Mutating a minibinder against an Actinophytocola xanthii immunity protein

The target was an immunity protein 30 domain-containing protein from Actinophytocola xanthii, possibly just one domain of it. Its site was a mostly helical surface with adjoining loops, where hydrophobic side chains lay among charged ones. A 92-residue minibinder met it with its second and third helices. All structures and binding outcomes here came from a predictive model and were not measured.

Target sequence: MDLSLGKFQDLLWMLVPESRTMIAEILREELDDAIEYDLHLNRSNNYALAFAVYDKLIRPVLANISEHRDLLIRCFVVIQRIIAEGNPAYDRDPVVMEILNRLDAAGQLETVNYLAPDLIALYRRMKSSW

Starting binder: DKFAEELSEAVVNAKSLEDFLIAQEIAVKLVKSAKKEVEEEGSSDEELEEVKKEAKKAFRIVQQKLVNQGNPALIRSKRFKKNQSSLSAIIS

The predicted pose of the binder on its target:
Amino acid sequence: MDLSLGKFQDLLWMLVPESRTMIAEILREELDDAIEYDLHLNRSNNYALAFAVYDKLIRPVLANISEHRDLLIRCFVVIQRIIAEGNPAYDRDPVVMEILNRLDAAGQLETVNYLAPDLIALYRRMKSSW
Amino acid sequence: DKFAEELSEAVVNAKSLEDFLIAQEIAVKLVKSAKKEVEEEGSSDEELEEVKKEAKKAFRIVQQKLVNQGNPALIRSKRFKKNQSSLSAIIS
């Protein structure tokens, strides 16, 4: 029996407990859908989860980084581990597209660089090959 | 009925992400069993809908329990306050 959500959700649950509400809501939506329509669980919507982490945890605190250093560092540790170790399609692509690309588009990569310099450098190298 | 007892125990004992996933699977099994009774034995659609409602209710109790365990400070945030009225109905 596979009792894992996948690497992104597992790391968020462990390292970023602030995200547990978002993970739990995705699981509730999957249960509701399974009960009403399919009765099979589809155990991941990593694009929706990655966007929720960006929109509700990271973006709102960028104006007060010093008060939220611990949260941001934990989020970036998860992101960096996903890029290094995550499944390319299942974990990495949602995190790159819904978090890193959005930070980039918002002009916030340099803003967070000092908290996660290795991650930002890695992202820029990945971007240069696109 | 077997899965109803299992779900009740899962609700009481849930402490971890693994327990959360177990509760989710038991809730689906409970509803699947009830759906089979409607299809094969002529049980009423009203009984099926009640089973669905109870499964969803049980899962929301597990959800709230585990979210509260993981982040007590989040209980007092603006985002948690917006959801508090619906959660109070579930808990009580």
């Amino acid at each position: 029996m596979d009792l894992s959500l996948g690497k992104f959700q597992d790391l968020l649950w462990m390292l970023v407990p602030e995200s547990r509400t978002m993970i739990a809501e995705i699981l509730r939506e999957e249960l509701d859908d399974a009960i009403e329509y399919d009765l099979h669980l589809n155990r991941s919507n990593n694009y929706a989860l990655a966007f929720a982490v960006y929109d509700k945890l990271i973006r709102p605190v960028l104006a007060n980084i010093s008060e939220h250093r611990d949260l941001l560092i934990r989020c970036f540790v998860v992101i960096q581990r996903i890029i290094a170790e995550g499944n390319p399609a299942y974990d990495r692509d949602p995190v790159v597209m819904e978090i890193l690309n959005r930070l980039d588009a918002a002009g916030q990569l340099e803003t967070v660089n000092y908290l996660a310099p290795d991650l930002i450098a890695l992202y820029r190298r990945m971007k240069s090959s696109w | 009925d077997k899965f109803a007892e299992e779900l009740s125990e899962a609700v009481v004992n849930a402490k971890s992400l693994e327990d959360f996933l177990i509760a989710q699977e038991i809730a689906v099994k409970l509803v699947k069993s009830a759906k089979k009774e409607v299809e094969e034995e002529g049980s009423s659609d009203e009984e099926l809908e009640e089973v669905k409602k109870e499964a969803k209710k049980a899962f929301r109790i597990v959800q709230q329990k585990l979210v509260n365990q993981g982040n007590p400070a989040l209980i007092r945030s603006k985002r948690f306050k917006k959801n508090q009225s619906s959660l109070s109905a579930i808990i009580s």

Each mutant was built on the running best and compared with it, beginning with the starting binder.

Mutant 1. For A to V at position 55, predicted affinity was sharply down. Both side chains, in helix 3, only grazed target I35, but the pose shifted and binder Q24 and A27 lost their packing on target L31. The branched valine may have needed more room than this spot offered.

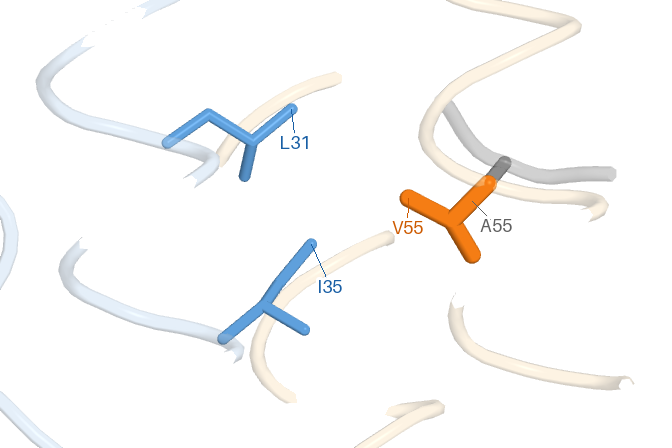
A to V at position 55 with target L31 and I35, showing the old side chain in gray, the new one in orange and target residues in blue. In every panel, a dashed line is a polar contact in that particular model; the discussion ignores those that don't recur across predictions.

Mutant 2. With L to H at position 74, the complex was predicted to form about as readily. Neither residue held a steady target contact from this part of helix 3, which probably explained the indifference. The mutation was not kept.

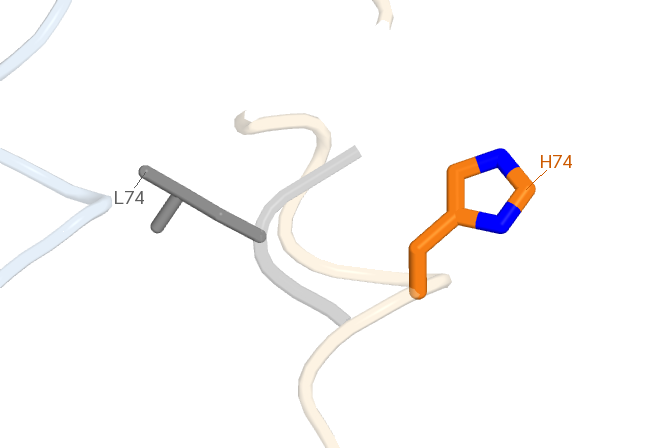
L to H at position 74, with the old binder overlaid on the new pose and no target residue near enough to draw.

Mutant 3. Basically, K to R at position 32 left predicted binding where it was. In helix 2, lysine had rested on target L39, whereas arginine hydrogen-bonded to that residue's backbone in a shifted pose. Either long, basic side chain seemed acceptable beside this loop, and lysine stayed.

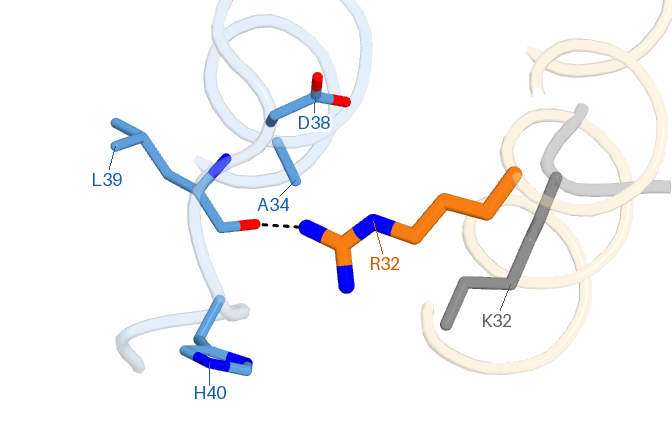
K to R at position 32 with target A34, D38, L39 and H40.

Mutant 4. E to K at position 18 came back flat on predicted affinity. The helix 2 glutamate had only brushed target L3, and lysine found no lasting partner. Even a charge reversal apparently mattered little at this edge, so the running best stood.

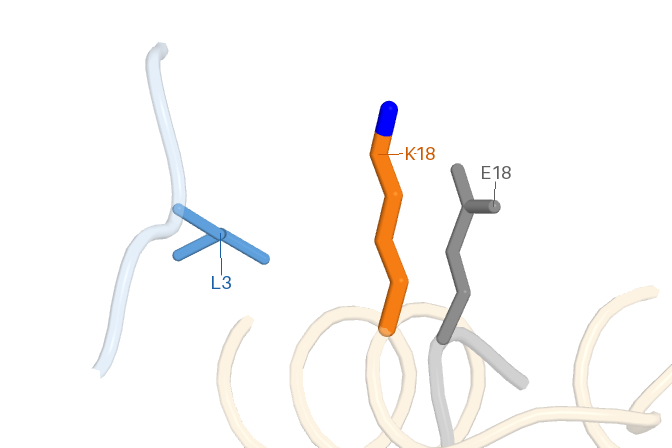
E to K at position 18 with target L3.

Mutant 5. When the binder took L to Q at position 17, the modelled complex formed less readily. Glutamine lay against target L5 and W13 from helix 2, just as leucine had. The likely cost was placing a polar amide, which prefers water or hydrogen-bond partners, on a greasy surface.

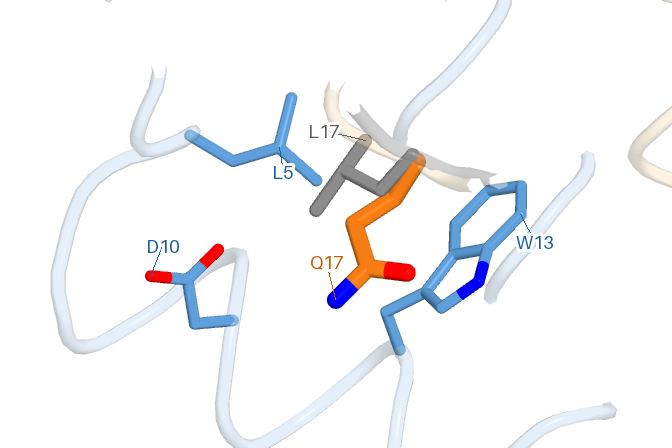
L to Q at position 17 with target L5, D10 and W13.

Mutant 6. K to L at position 56 pushed predicted binding far downward. From helix 3, lysine had packed on target D32 and I35 and formed a salt bridge with E36. Leucine touched L31 and I35 instead, and binder K52 also lost its bridge to E36. A purely hydrophobic residue probably suited this acid-lined edge poorly.

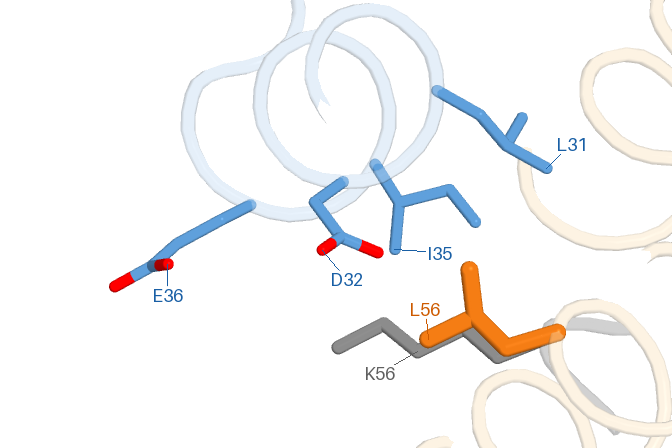
K to L at position 56 with target L31, D32, I35 and E36.

Mutant 7. For V to L at position 28 plus P to E at position 72, predicted affinity was up, and both entered the running best. In helix 2, valine had touched only target L41, while the longer leucine also reached A34 and I35. Binder L21 gained a backbone hydrogen bond to target R43, and the salt bridges to target E36 proved dispensable. Position 72 in helix 3 had no steady contact either way, so better hydrophobic filling was a plausible cause, though the pair was not separated.

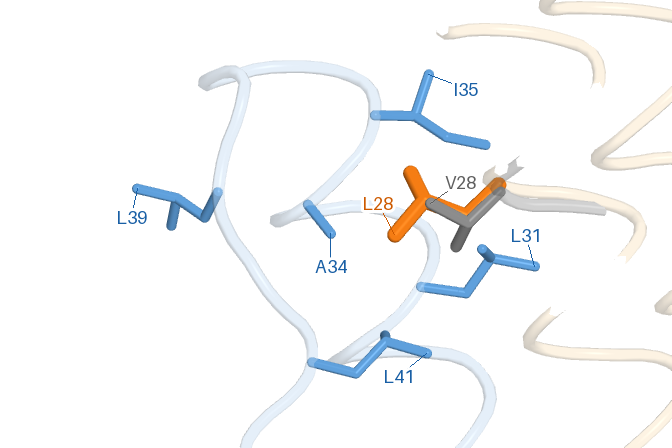
V to L at position 28 with target L31, A34, I35, L39 and L41.

Mutant 8. Given L to M at position 28 and K to E at position 56, the complex was predicted to form far less readily. No reliable pose emerged, so new contacts could not be read. Glutamate may have been repelled by target D32 and E36, but the loss of leucine's fit could also have been responsible.

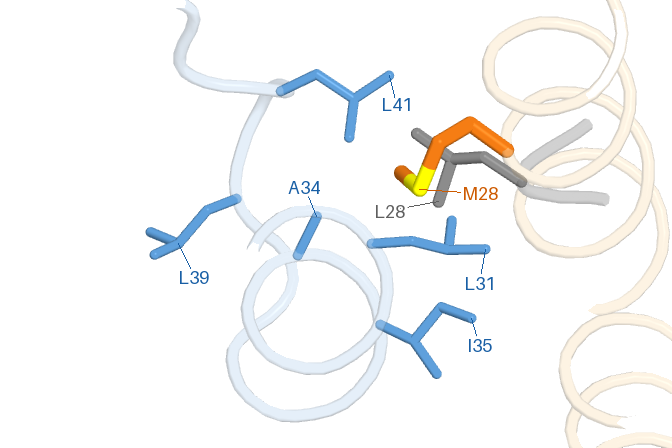
L to M at position 28 with target L31, A34, I35, L39 and L41.

Mutant 9. Basically, Q to K at position 24 with V to I at position 67 sent predicted binding steeply downward. The helix 2 glutamine had hydrogen-bonded to target R43 and the L27 backbone while packing on L27, L31 and L41. Lysine kept L31 and bridged to E30 but gave up the rest. Position 67 in helix 3 touched target T21 throughout. That made the missing amide the likelier culprit, since it can both donate and accept hydrogen bonds, whereas lysine only donates.

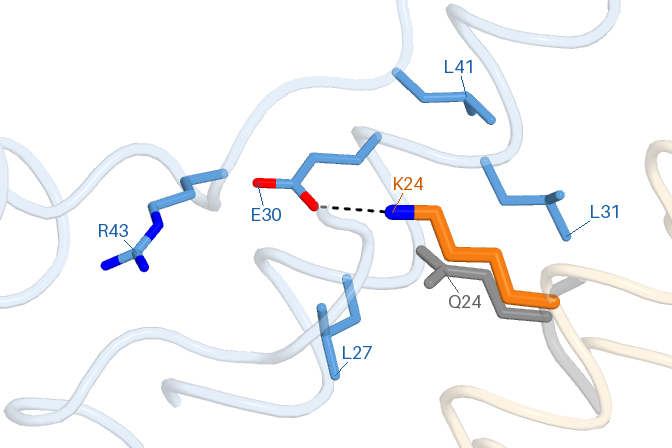
Q to K at position 24 with target L27, E30, L31, L41 and R43.

Mutant 10. On K to R at position 35, the affinity prediction was essentially flat. Arginine preserved this helix 2 residue's hydrogen bond to the target I35 backbone and its salt bridge with target D38, adding some packing on D38. The two cations seemed to do the same job, and lysine remained.

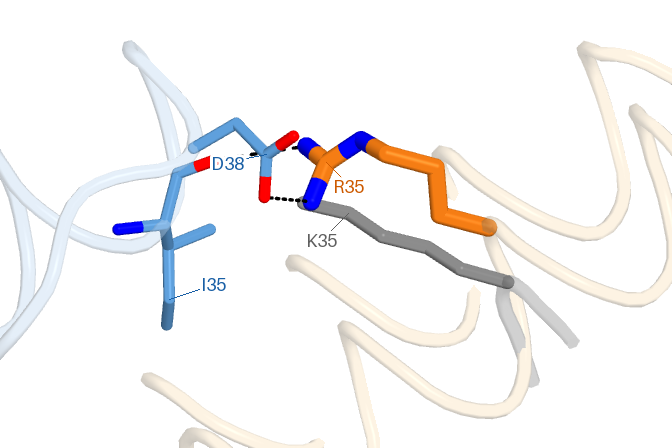
K to R at position 35 with target I35 and D38.

Mutant 11. After E to T at position 25, the complex was expected to form about as readily. The helix 2 glutamate had lain against target M1, L3, L41 and R43, with a salt bridge to R43. Threonine made just a hydrogen bond to R43, suggesting that the longer reach and charge had contributed little. It was not carried forward.

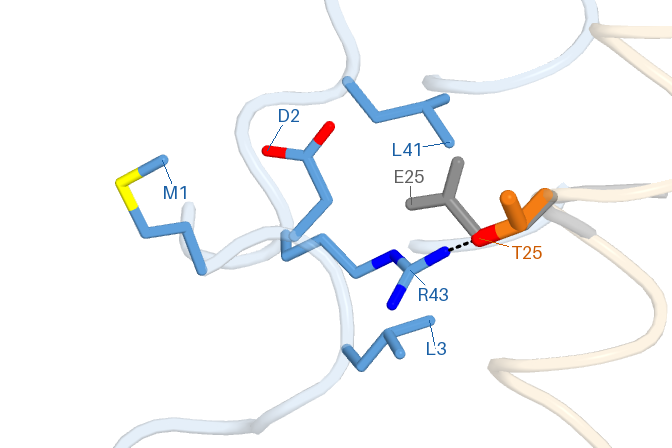
E to T at position 25 with target M1, D2, L3, L41 and R43.

Mutant 12. L to M at position 28, on its own, drove predicted binding far downward. Methionine kept target A34 and L41 but exchanged I35 for L31. Its flexible, unbranched chain presumably fitted the hollow less well. This mutation alone was therefore enough for a large drop, leaving the role of glutamate in mutant 8 unresolved.

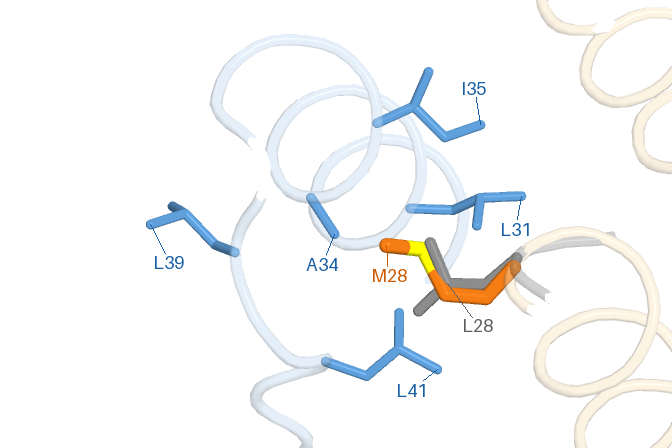
L to M at position 28 with target L31, A34, I35, L39 and L41.

Mutant 13. For L to I at position 28, computed affinity was heavily down. Isoleucine also traded target I35 for L31, and binder L21 lost its hold on target R43. Since isoleucine matches leucine in size but branches nearer the backbone, shape looked decisive. Of the residues seen here, only leucine packed on I35.

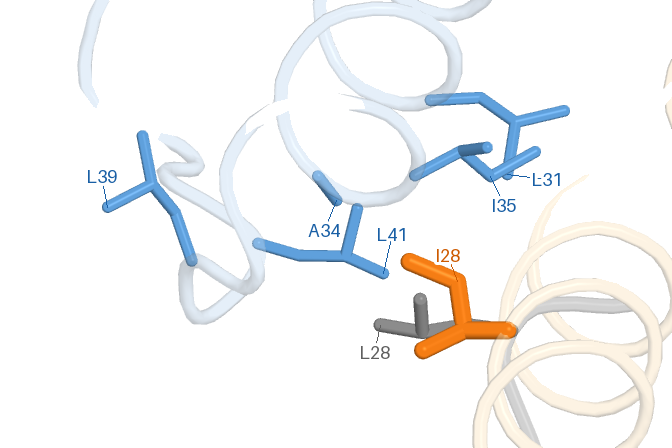
L to I at position 28 with target L31, A34, I35, L39 and L41.

Mutant 14. With Q to V at position 24 and A to D at position 89, the modelled complex formed far less readily, and no pose could be trusted. Valine could not supply glutamine's hydrogen bonds to target L27 and R43, while A89 in helix 3 had made no steady contact. Suspicion again fell on position 24, although aspartate could have disturbed the binder itself.

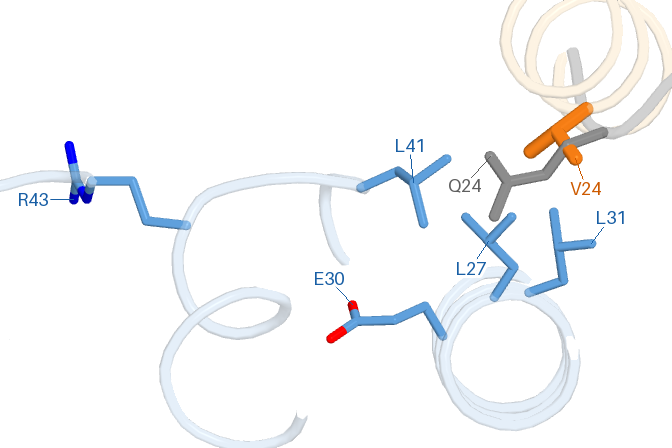
Q to V at position 24 with target L27, E30, L31, L41 and R43.

Mutant 15. Basically, V to L at position 31 with K to W at position 32 pushed predicted binding a long way down. Valine had packed on target I35, and lysine by then had a salt bridge with target D38. Crowding along helix 2 or the lost charge might have been to blame, but without a dependable pose the contacts could not say.

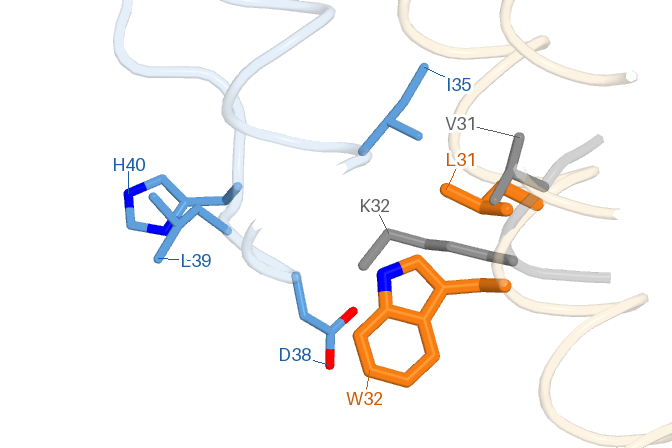
V to L at position 31 and K to W at position 32 with target I35, D38, L39 and H40.

Mutant 16. F to Y at position 20 plus L to I at position 28 came back sharply down on predicted affinity. The helix 2 phenylalanine had packed on target A24 and L27, whereas tyrosine touched W13 instead. Isoleucine again missed target I35. Because it had caused a large drop by itself, the effect of tyrosine's hydroxyl remained unknown.

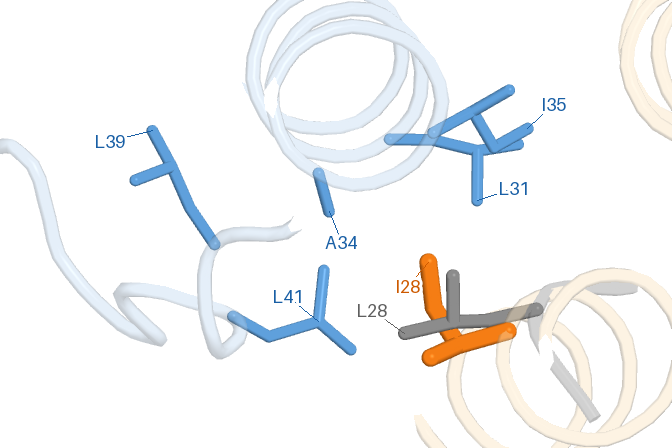
L to I at position 28 with target L31, A34, I35, L39 and L41.

Mutant 17. When the binder took L to F at position 17, the complex was predicted to form more readily, and this became the running best. Leucine had touched target L5 and W13. Phenylalanine left L5 and spread across Q9, D10, W13, I23 and L27, while binder L66 gained a backbone hydrogen bond to target R20. Taken with the glutamine result, this suggested a pocket that rewarded a broad, nonpolar side chain.

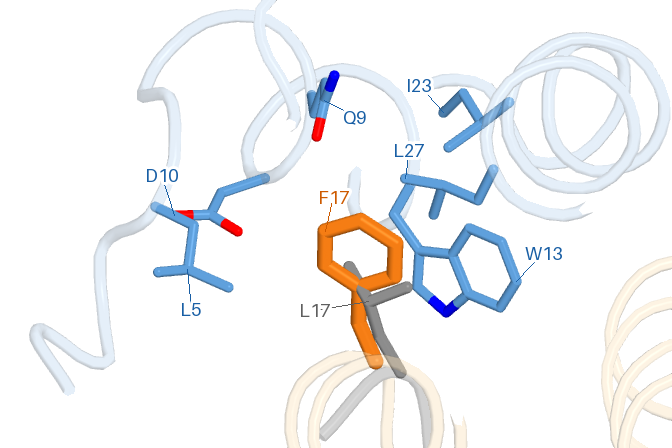
L to F at position 17 with target L5, Q9, D10, W13, I23 and L27.

Mutant 18. F to L at position 17 with Q to E at position 63 moved predicted binding downward. Leucine regained target L5 but let go of D10, I23 and L27. In helix 3, glutamate replaced glutamine's hydrogen bond to target E25 with a salt bridge to target R28. Undoing the previous gain could have explained the decline, so glutamate could not be judged separately.

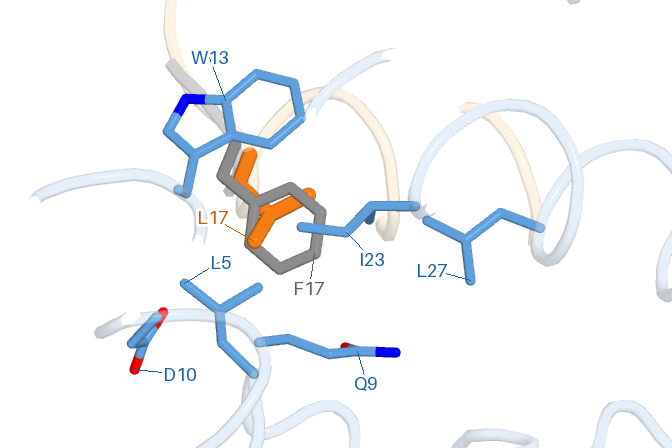
F to L at position 17 with target L5, Q9, D10, W13, I23 and L27.

Mutant 19. For Q to T at position 63, predicted affinity was up, and the mutation was kept. Threonine still packed on target A24 but dropped the hydrogen bond to target E25, and binder V67 regained contact with target T21. A shorter side chain may have let helix 3 settle more comfortably, though the contacts only partly explained the gain.

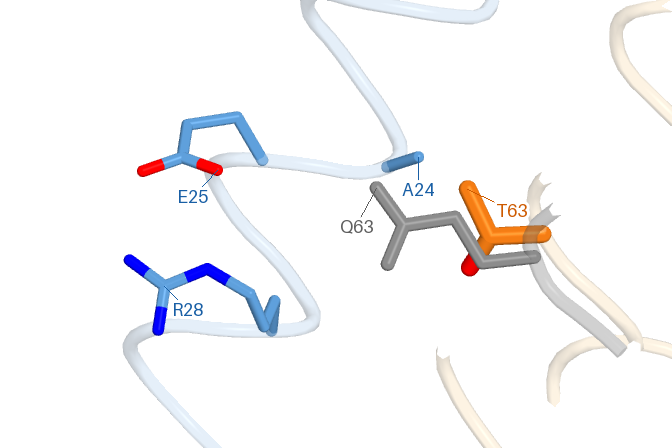
Q to T at position 63 with target A24, E25 and R28.

Mutant 19 was the best design overall, with a confidently modelled interface and far better predicted binding than the start. It carried L to F at position 17, V to L at position 28, Q to T at position 63 and P to E at position 72.

Final binder: DKFAEELSEAVVNAKSFEDFLIAQEIALKLVKSAKKEVEEEGSSDEELEEVKKEAKKAFRIVTQKLVNQGNEALIRSKRFKKNQSSLSAIIS

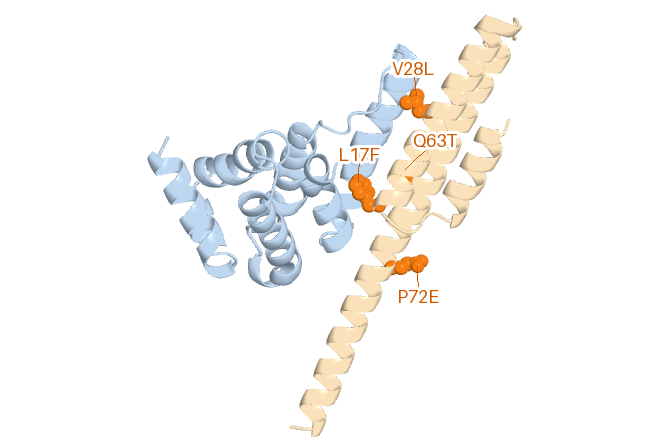
The whole final complex, with the target in pale blue, the binder in pale orange and side chains that differ from the start as orange spheres.

The predictions favored a binder whose helix 2 fitted closely along the target's hydrophobic surface. That meant phenylalanine at position 17 against target W13, I23 and L27, and leucine at position 28 spanning target A34, I35 and L41. Between them, glutamine at position 24 appeared to suit a spot that needed hydrogen bonds to target R43 and the L27 backbone, although it was only replaced in double mutants. Binder F20, L21 and V31 supplied the surrounding packing.

On helix 3, the predictions favored small alanine at position 55, lysine at position 56 beside target D32 and I35, and compact threonine at position 63 over target A24. Binder F59 and L66 added hydrophobic contacts but were never varied. Positions 18, 25, 32, 35 and 74 tolerated the single mutations tried, with no predicted gain.

The things to avoid, on these predictions, were a polar residue at position 17, methionine or isoleucine at position 28, extra bulk at position 55 and a hydrophobic replacement at position 56. Side-chain shape in the hydrophobic hollows seemed to matter more than salt bridges around the rim.